# Mutating a minibinder against ribosomal protein bS20

The target is bS20, a protein of the bacterial small ribosomal subunit: MATHKSAEKRSRQIEKRRIRNVSIRSKVKTYIKSVLTAIEAKDKEGAQSALQQAIPVIAKAGAKGVYHQKTASRHISRLTRKVNAQVAE

The starting design is a 64-residue minibinder: MEKKEIAEIRLEALRAAYERVKDRKSKEINDYMEKALLDIADMIDVGMYDDALKFIKEAAEKLQ

The predicted pose of the binder on its target:
Amino acid sequence: MATHKSAEKRSRQIEKRRIRNVSIRSKVKTYIKSVLTAIEAKDKEGAQSALQQAIPVIAKAGAKGVYHQKTASRHISRLTRKVNAQVAE
Amino acid sequence: MEKKEIAEIRLEALRAAYERVKDRKSKEINDYMEKALLDIADMIDVGMYDDALKFIKEAAEKLQ
């Protein structure tokens, strides 16, 4: 009885967090796509600017628990490497 | 079969595996898995397939 109610409460809290996190995830994906789009367009300055804007958004999403902590760091590292490879060319 | 399709198939397999065992796992593992499944899907959506595949393997190891 109490264990069942606790599981239901946890389920509702997870669902509320999931709904909030959908909005945050959509924002993060928009910033990531902006970086990738600038890379595809060979816009070195645009890619660097987009990356600098994306990093705090991704890091904040990680801090809010939207992502597992490794995922946020992975997004930032992967994007940074792509931008740095473009600039070095 | 492309990396996107492979990642999607592996994500669905991970989801099914989690559903089979989640009643037997701790709250900590279940909280981790709920976020991991969403994170992997987002990686696939933006084209980060190699990162998604690696995370799937890590998450699957957590279920053991």
């Amino acid at each position: 009885m109490a264990t069942h109610k606790s599981a239901e409460k946890r389920s509702r809290q997870i669902e509320k967090r999931r709904i909030r996190n959908v909005s945050i995830r959509s924002k993060v994906k928009t910033y990531i796509k902006s970086v990738l789009t600038a890379i595809e367009a060979k816009d070195k300055e645009g890619a660097q600017s987009a990356l600098q804007q994306a990093i705090p958004v991704i890091a904040k999403a990680g801090a809010k628990g939207v992502y597992h902590q490794k995922t946020a760091s992975r997004h930032i590292s992967r994007l940074t490497r792509k931008v740095n490879a473009q600039v070095a060319e | 079969m492309e990396k996107k399709e492979i990642a999607e198939i592996r994500l669905e397999a991970l989801r099914a595996a989690y559903e089979r065992v989640k009643d037997r796992k701790s709250k900590e593992i279940n909280d981790y898995m709920e976020k991991a499944l969403l994170d992997i899907a987002d990686m696939i959506d933006v084209g980060m397939y190699d990162d998604a595949l690696k995370f799937i393997k890590e998450a699957a190891e957590k279920l053991q």

The site on the target takes in the helical residues R25, K29, I32, K33 and L36, a loop of G65, V66, Y67 and H68, and a later helical stretch carrying T71, R74, H75, R78 and K82.

All structures here are computer models, and every effect on binding is predicted from them rather than measured. Each mutant is made from the best design so far and compared with it. At first that is the starting design, which has no reliable placement on the target.

## K35W and D39H

With K35W and D39H, both in its second helix, the binder is predicted to bind worse than the starting design. A lysine and an aspartate give way to ring-bearing side chains. Neither design docks convincingly, so no contact explains the loss, and neither mutation can be blamed alone. Both are dropped.

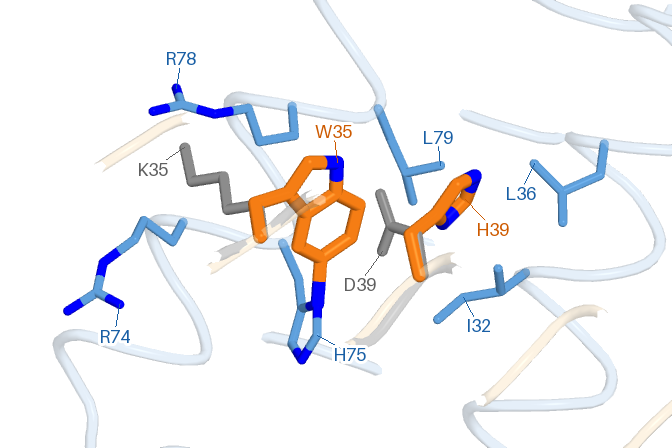
D39H and K35W near target I32, L36, R74, H75, R78 and L79, with the old binder laid onto the new pose (old side chains gray, new ones orange, target residues blue). Each close-up shows one of several predicted models, with close polar atoms joined by dashes; only those that persist from model to model count as bonds in the text.

## D39Q

Introduced into the starting design, D39Q lowers the predicted affinity. Glutamine keeps this helix 2 position polar, but it is longer than aspartate and uncharged. The pose remains uncertain, leaving no contacts to interpret, and D39 stays.

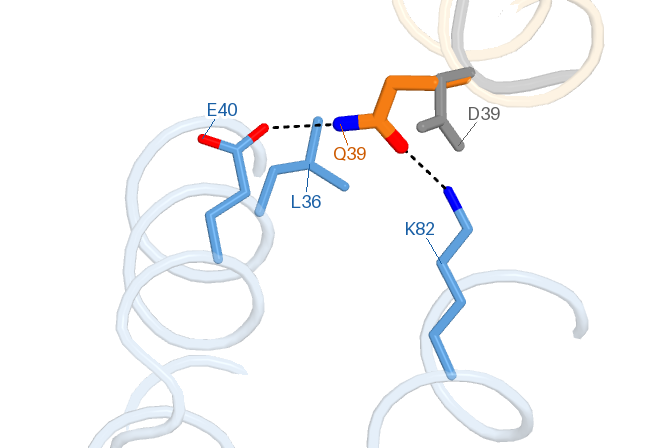
D39Q with target L36, E40 and K82, the old binder laid onto the new pose.

## D42Q and F55Q

The pairing of D42Q and F55Q is computed to be unfavorable. It removes an acid from binder helix 2 and an aromatic ring from helix 3. With no dependable pose before or after, the cause is unclear, and the starting design stands.

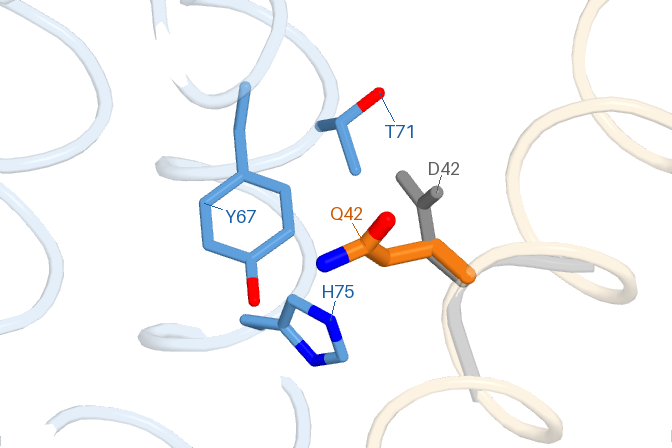
D42Q with target Y67, T71 and H75, the old binder superimposed on the new pose.

## Y32N

As far as predicted binding goes, Y32N is detrimental. A large aromatic side chain in helix 2 becomes a small amide that generally suits helices less well. Either change could matter, but there is no settled pose to check against. Y32 is kept.

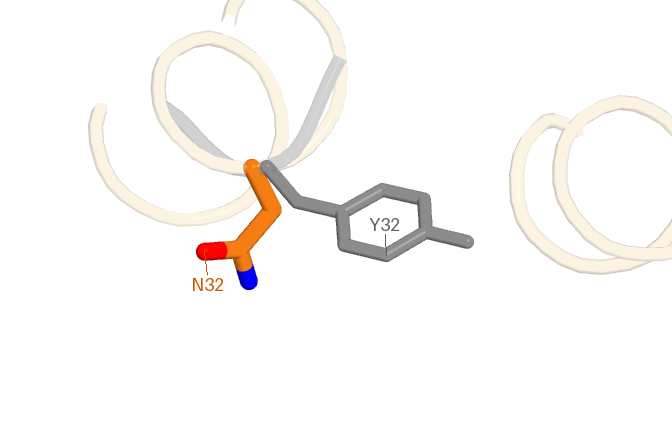
Y32N, with the old binder laid onto the new pose and no target residue near enough to draw.

## K35L

After K35L, modelled binding moves upward. The binder now takes a credible pose, in which L35 of helix 2 rests against H68 in the target's loop.

Lysine brings a positive charge toward a target already rich in lysine and arginine, whereas leucine offers a neutral surface that can lie against a histidine ring. Both less repulsion and better packing may contribute. The earlier tryptophan also removed this charge, but it came with D39H and cannot be judged separately. K35L is carried forward.

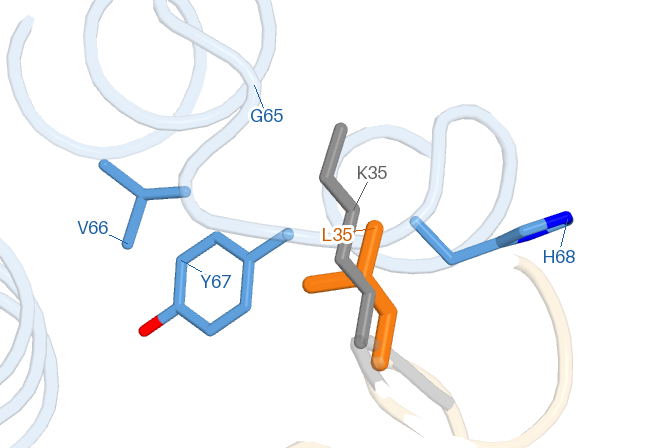
K35L beside target loop residues G65, V66, Y67 and H68.

## F55D

When F55D is modelled, the complex is greatly stabilized. In binder helix 3, F55 lay against target R74, and D55 instead forms salt bridges with R74 and R78. These arginines sit one helical turn apart, so a carboxylate can reach both, which probably suits them better than a phenyl ring does.

The interface also shifts elsewhere. Binder D51 gains a salt bridge with target K82, and binder V46 meets target L36. Binder D39 gives up its salt bridge with target R25 and its hydrogen bond and packing with T71, and now hydrogen-bonds to H75. The gain may therefore reflect this whole rearrangement. F55D joins K35L in the best design so far.

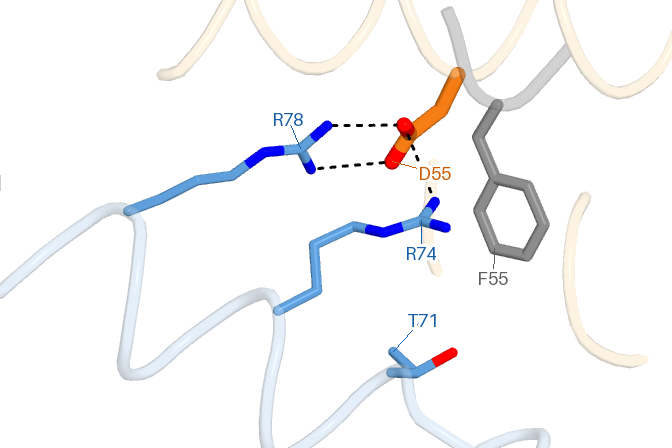
F55D with target T71, R74 and R78.

## D42E and D55Q

Relative to the best design so far, the mutant with D42E and D55Q is predicted to bind far worse. Binder D42 had made salt bridges with target R25 and K29 while packing against K29, and D55 had paired with R74 and R78. The mutant can no longer be placed reliably.

Glutamine cannot form a salt bridge, and glutamate holds its charge farther from the backbone than aspartate does. Losing the charge at 55 is a plausible cause, but the longer acid at 42 may contribute too. Both aspartates stay.

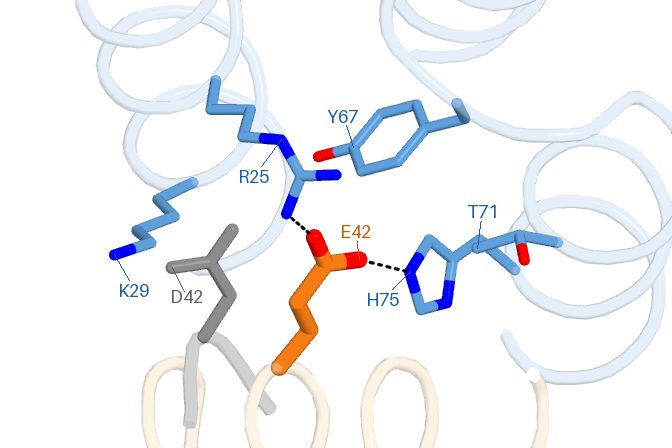
D42E with target R25, K29, Y67, T71 and H75.

## D39Q with L35 and D55 in place

In this background, D39Q severely compromises the computed affinity. Binder D39 had hydrogen-bonded to target H75, and with glutamine the whole pose becomes uncertain. Because this mutation comes alone, the loss can be assigned to position 39. A short, negatively charged side chain seems to matter here, and D39 is retained.

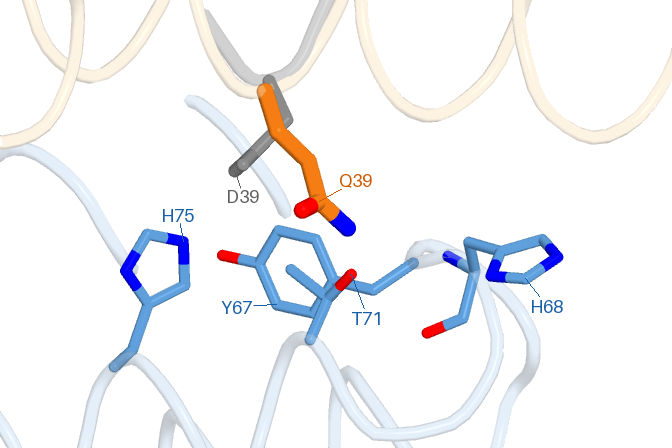
D39Q with target Y67, H68, T71 and H75, the mutant laid onto the earlier design's pose.

## M48I

For M48I, the prediction is essentially no effect. From a binder loop, M48 touches target L36 and R78, while the shorter, branched isoleucine reaches only L36. Packing against R78 from this position appears dispensable, but with nothing gained, M48 stays.

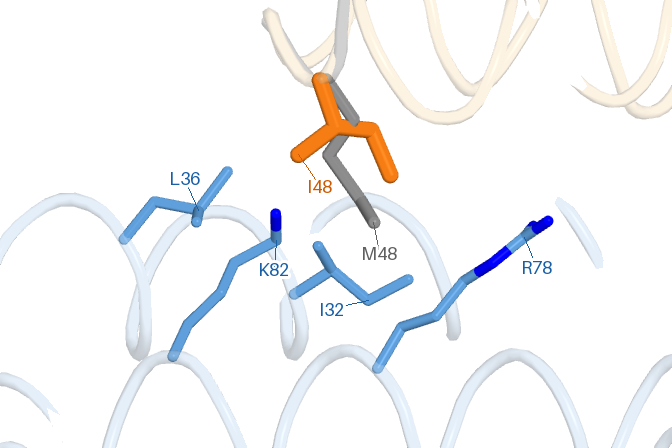
M48I with target I32, L36, R78 and K82.

## A41S

For binding to the target, A41S is expected to be neutral. Neither alanine nor serine at this helix 2 position makes a lasting contact with bS20, so the added hydroxyl presumably has little to act on. The mutation is not kept.

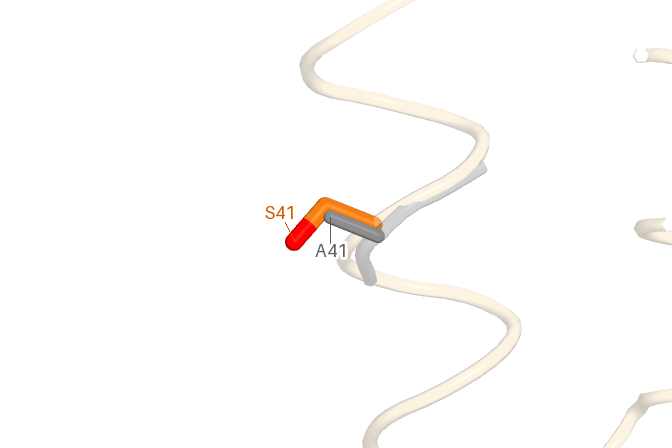
A41S, with no target residue close enough to draw.

## N30Q

Per the model, binding after N30Q moves neither up nor down appreciably. The mutation lengthens an amide side chain in helix 2 by one carbon, and neither version engages the target consistently. A conservative change outside the contact surface often behaves this way. N30 remains.

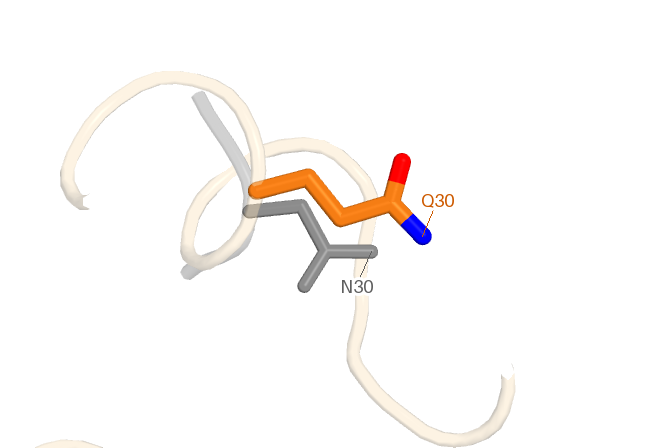
N30Q, with no target residue within drawing range.

## L38N and D39Q

When L38N and D39Q are modelled together, the complex is destabilized. Binder N38 packs against target R25, as leucine did, and adds a backbone hydrogen bond with it. Binder Q39 preserves the hydrogen bond to target H75 and lies against Y67, T71 and H75. Farther along helix 2, D42 gains packing with target R25 and a hydrogen bond to Y67, and D45 settles against target K29.

These added contacts do not explain the loss. Since the H75 hydrogen bond survives, the missing charge at 39 is a reasonable suspect, although this mutant does not isolate it. The pair is discarded.

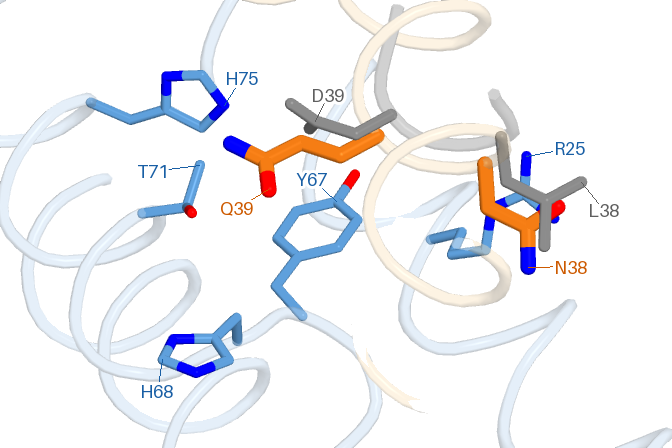
D39Q and L38N with target R25, Y67, H68, T71 and H75.

## V46I

Compared with the best design so far, the V46I mutant is predicted to bind about the same. Late in binder helix 2, V46 nestles among target K29, I32, K33 and L36. Isoleucine touches only K29 and I32, and binder M48 loses its contact with target R78. This partly hydrophobic patch seems to accept either branched side chain without rewarding extra bulk, and V46 is kept.

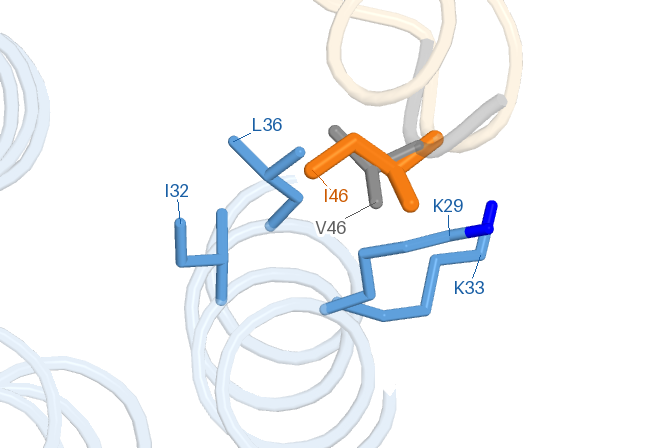
V46I with target K29, I32, K33 and L36.

## A36S and L38N

Introduced together into helix 2, A36S and L38N improve the predicted affinity. Binder position 36 has no persistent target contact as either alanine or serine, and position 38 leans on target R25 as either leucine or asparagine. The contacts thus leave the gain unexplained.

A polar amide may be a better neighbor for arginine than leucine is, but neither mutation is tested alone, so the credit belongs to the pair. The result also strengthens the suspicion that D39Q was the liability when it accompanied L38N. Both A36S and L38N are carried forward.

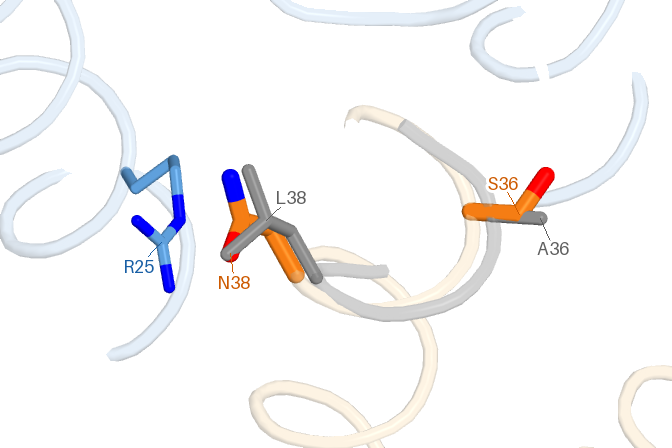
L38N and A36S with target R25.

## D39Q with S36 and N38 in place

On the updated design, D39Q is predicted to be unfavorable. Binder D39 packs against target Y67 and H75 and hydrogen-bonds to H75. Q39 keeps Y67 but trades H75 for T71. Meanwhile, binder N38 gains a backbone hydrogen bond with target R25, and binder D42 gains a hydrogen bond and packing with Y67.

Designs with Q39 fare worse whether or not the H75 hydrogen bond survives. What they share is a longer, neutral side chain, which suggests that aspartate's charge or compactness is what counts. D39 stays.

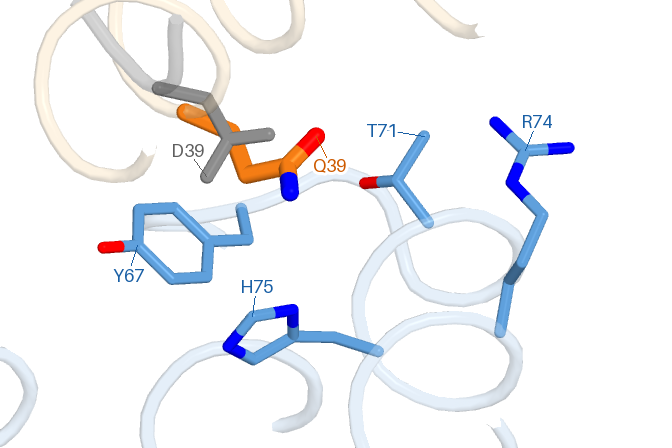
D39Q with target Y67, T71, R74 and H75.

## K54E

As far as computed binding goes, K54E is neutral. In binder helix 3, K54 only grazes target R78, whereas glutamate forms a salt bridge with it. That looks attractive, but R78 already pairs with binder D51 and D55, so another acid may have little to add. The mutation is not adopted.

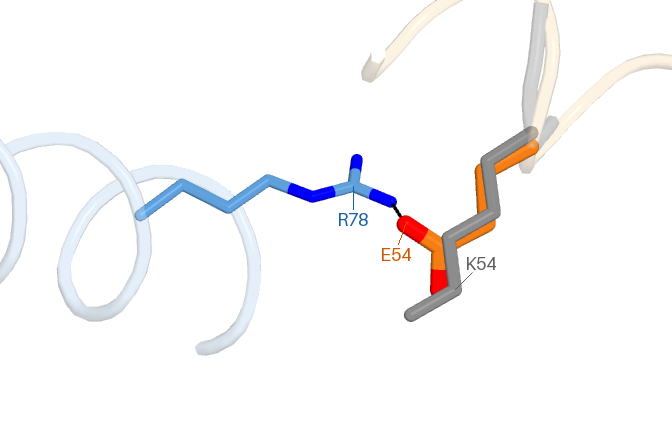
K54E with target R78.

## D45E

Modelled binding holds roughly level after D45E. Either acid at this helix 2 position forms a salt bridge with target K29, and the longer glutamate also packs against that lysine. A flexible lysine can probably accommodate both lengths. The best design so far keeps D45.

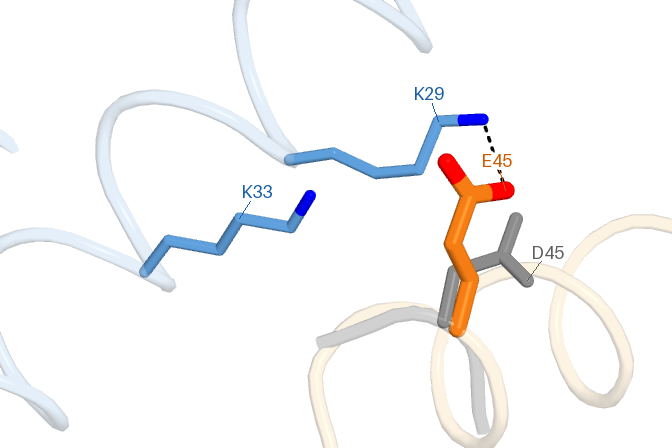
D45E with target K29 and K33.

## L35G

With L35G, the modelled complex is less stable. Leucine lay against target H68, which glycine hardly reaches. Binder N38 exchanges its packing on target R25 for a backbone hydrogen bond. Binder D39 loses its packing on target Y67 and its hydrogen bond to H75, turning to a salt bridge with R25 and a hydrogen bond to T71.

Glycine is uncharged like leucine, so leucine's value probably goes beyond removing the original lysine's charge. It may lie in the packing against H68, in support for helix 2 (glycine tends to loosen helices), or in both. L35 is retained.

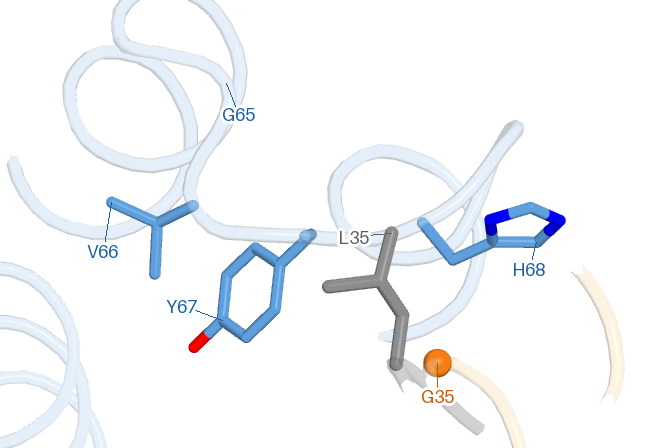
L35G beside target G65, V66, Y67 and H68.

## The resulting design

The best design overall carries K35L, A36S, L38N and F55D. It is predicted to bind far better than the starting design, and its interface is modelled with confidence.

Its sequence is: MEKKEIAEIRLEALRAAYERVKDRKSKEINDYMELSLNDIADMIDVGMYDDALKDIKEAAEKLQ

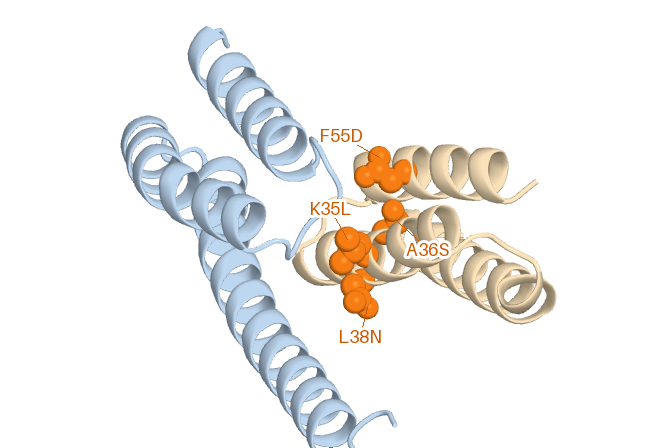
The whole final complex, with the target pale blue, the binder pale orange and the side chains that differ from the start as orange spheres.

## What bS20 wants from a binder

The predictions favor well-placed acids facing the target's basic helices. On binder helix 3, D55 has the strongest support, bridging target R74 and R78. It is flanked by D51, which pairs with target R78 and K82, and E58, which pairs with R74, though neither is mutated here. On helix 2, D42 engages target R25 and K29, and position 45 reaches K29 as either aspartate or glutamate. Position 39, against target Y67 and H75, consistently favors aspartate over glutamine.

Around these charges, the models favor nonpolar packing. Binder L35 and Y32 rest on target H68, and M43 on H75. Valine or isoleucine at 46 covers target K29 and I32, and methionine or isoleucine at 48 covers L36. Binder S36 and N38 are favored as a pair, with only N38 in steady contact with the target.

The predictions argue against glutamine at 39, lysine or glycine at 35, and phenylalanine in place of aspartate at 55. They also disfavor D42E combined with D55Q and, with no pose to say why, asparagine at 32. Small changes at 30 and 41, or a further acid beside target R78, bring no expected gain.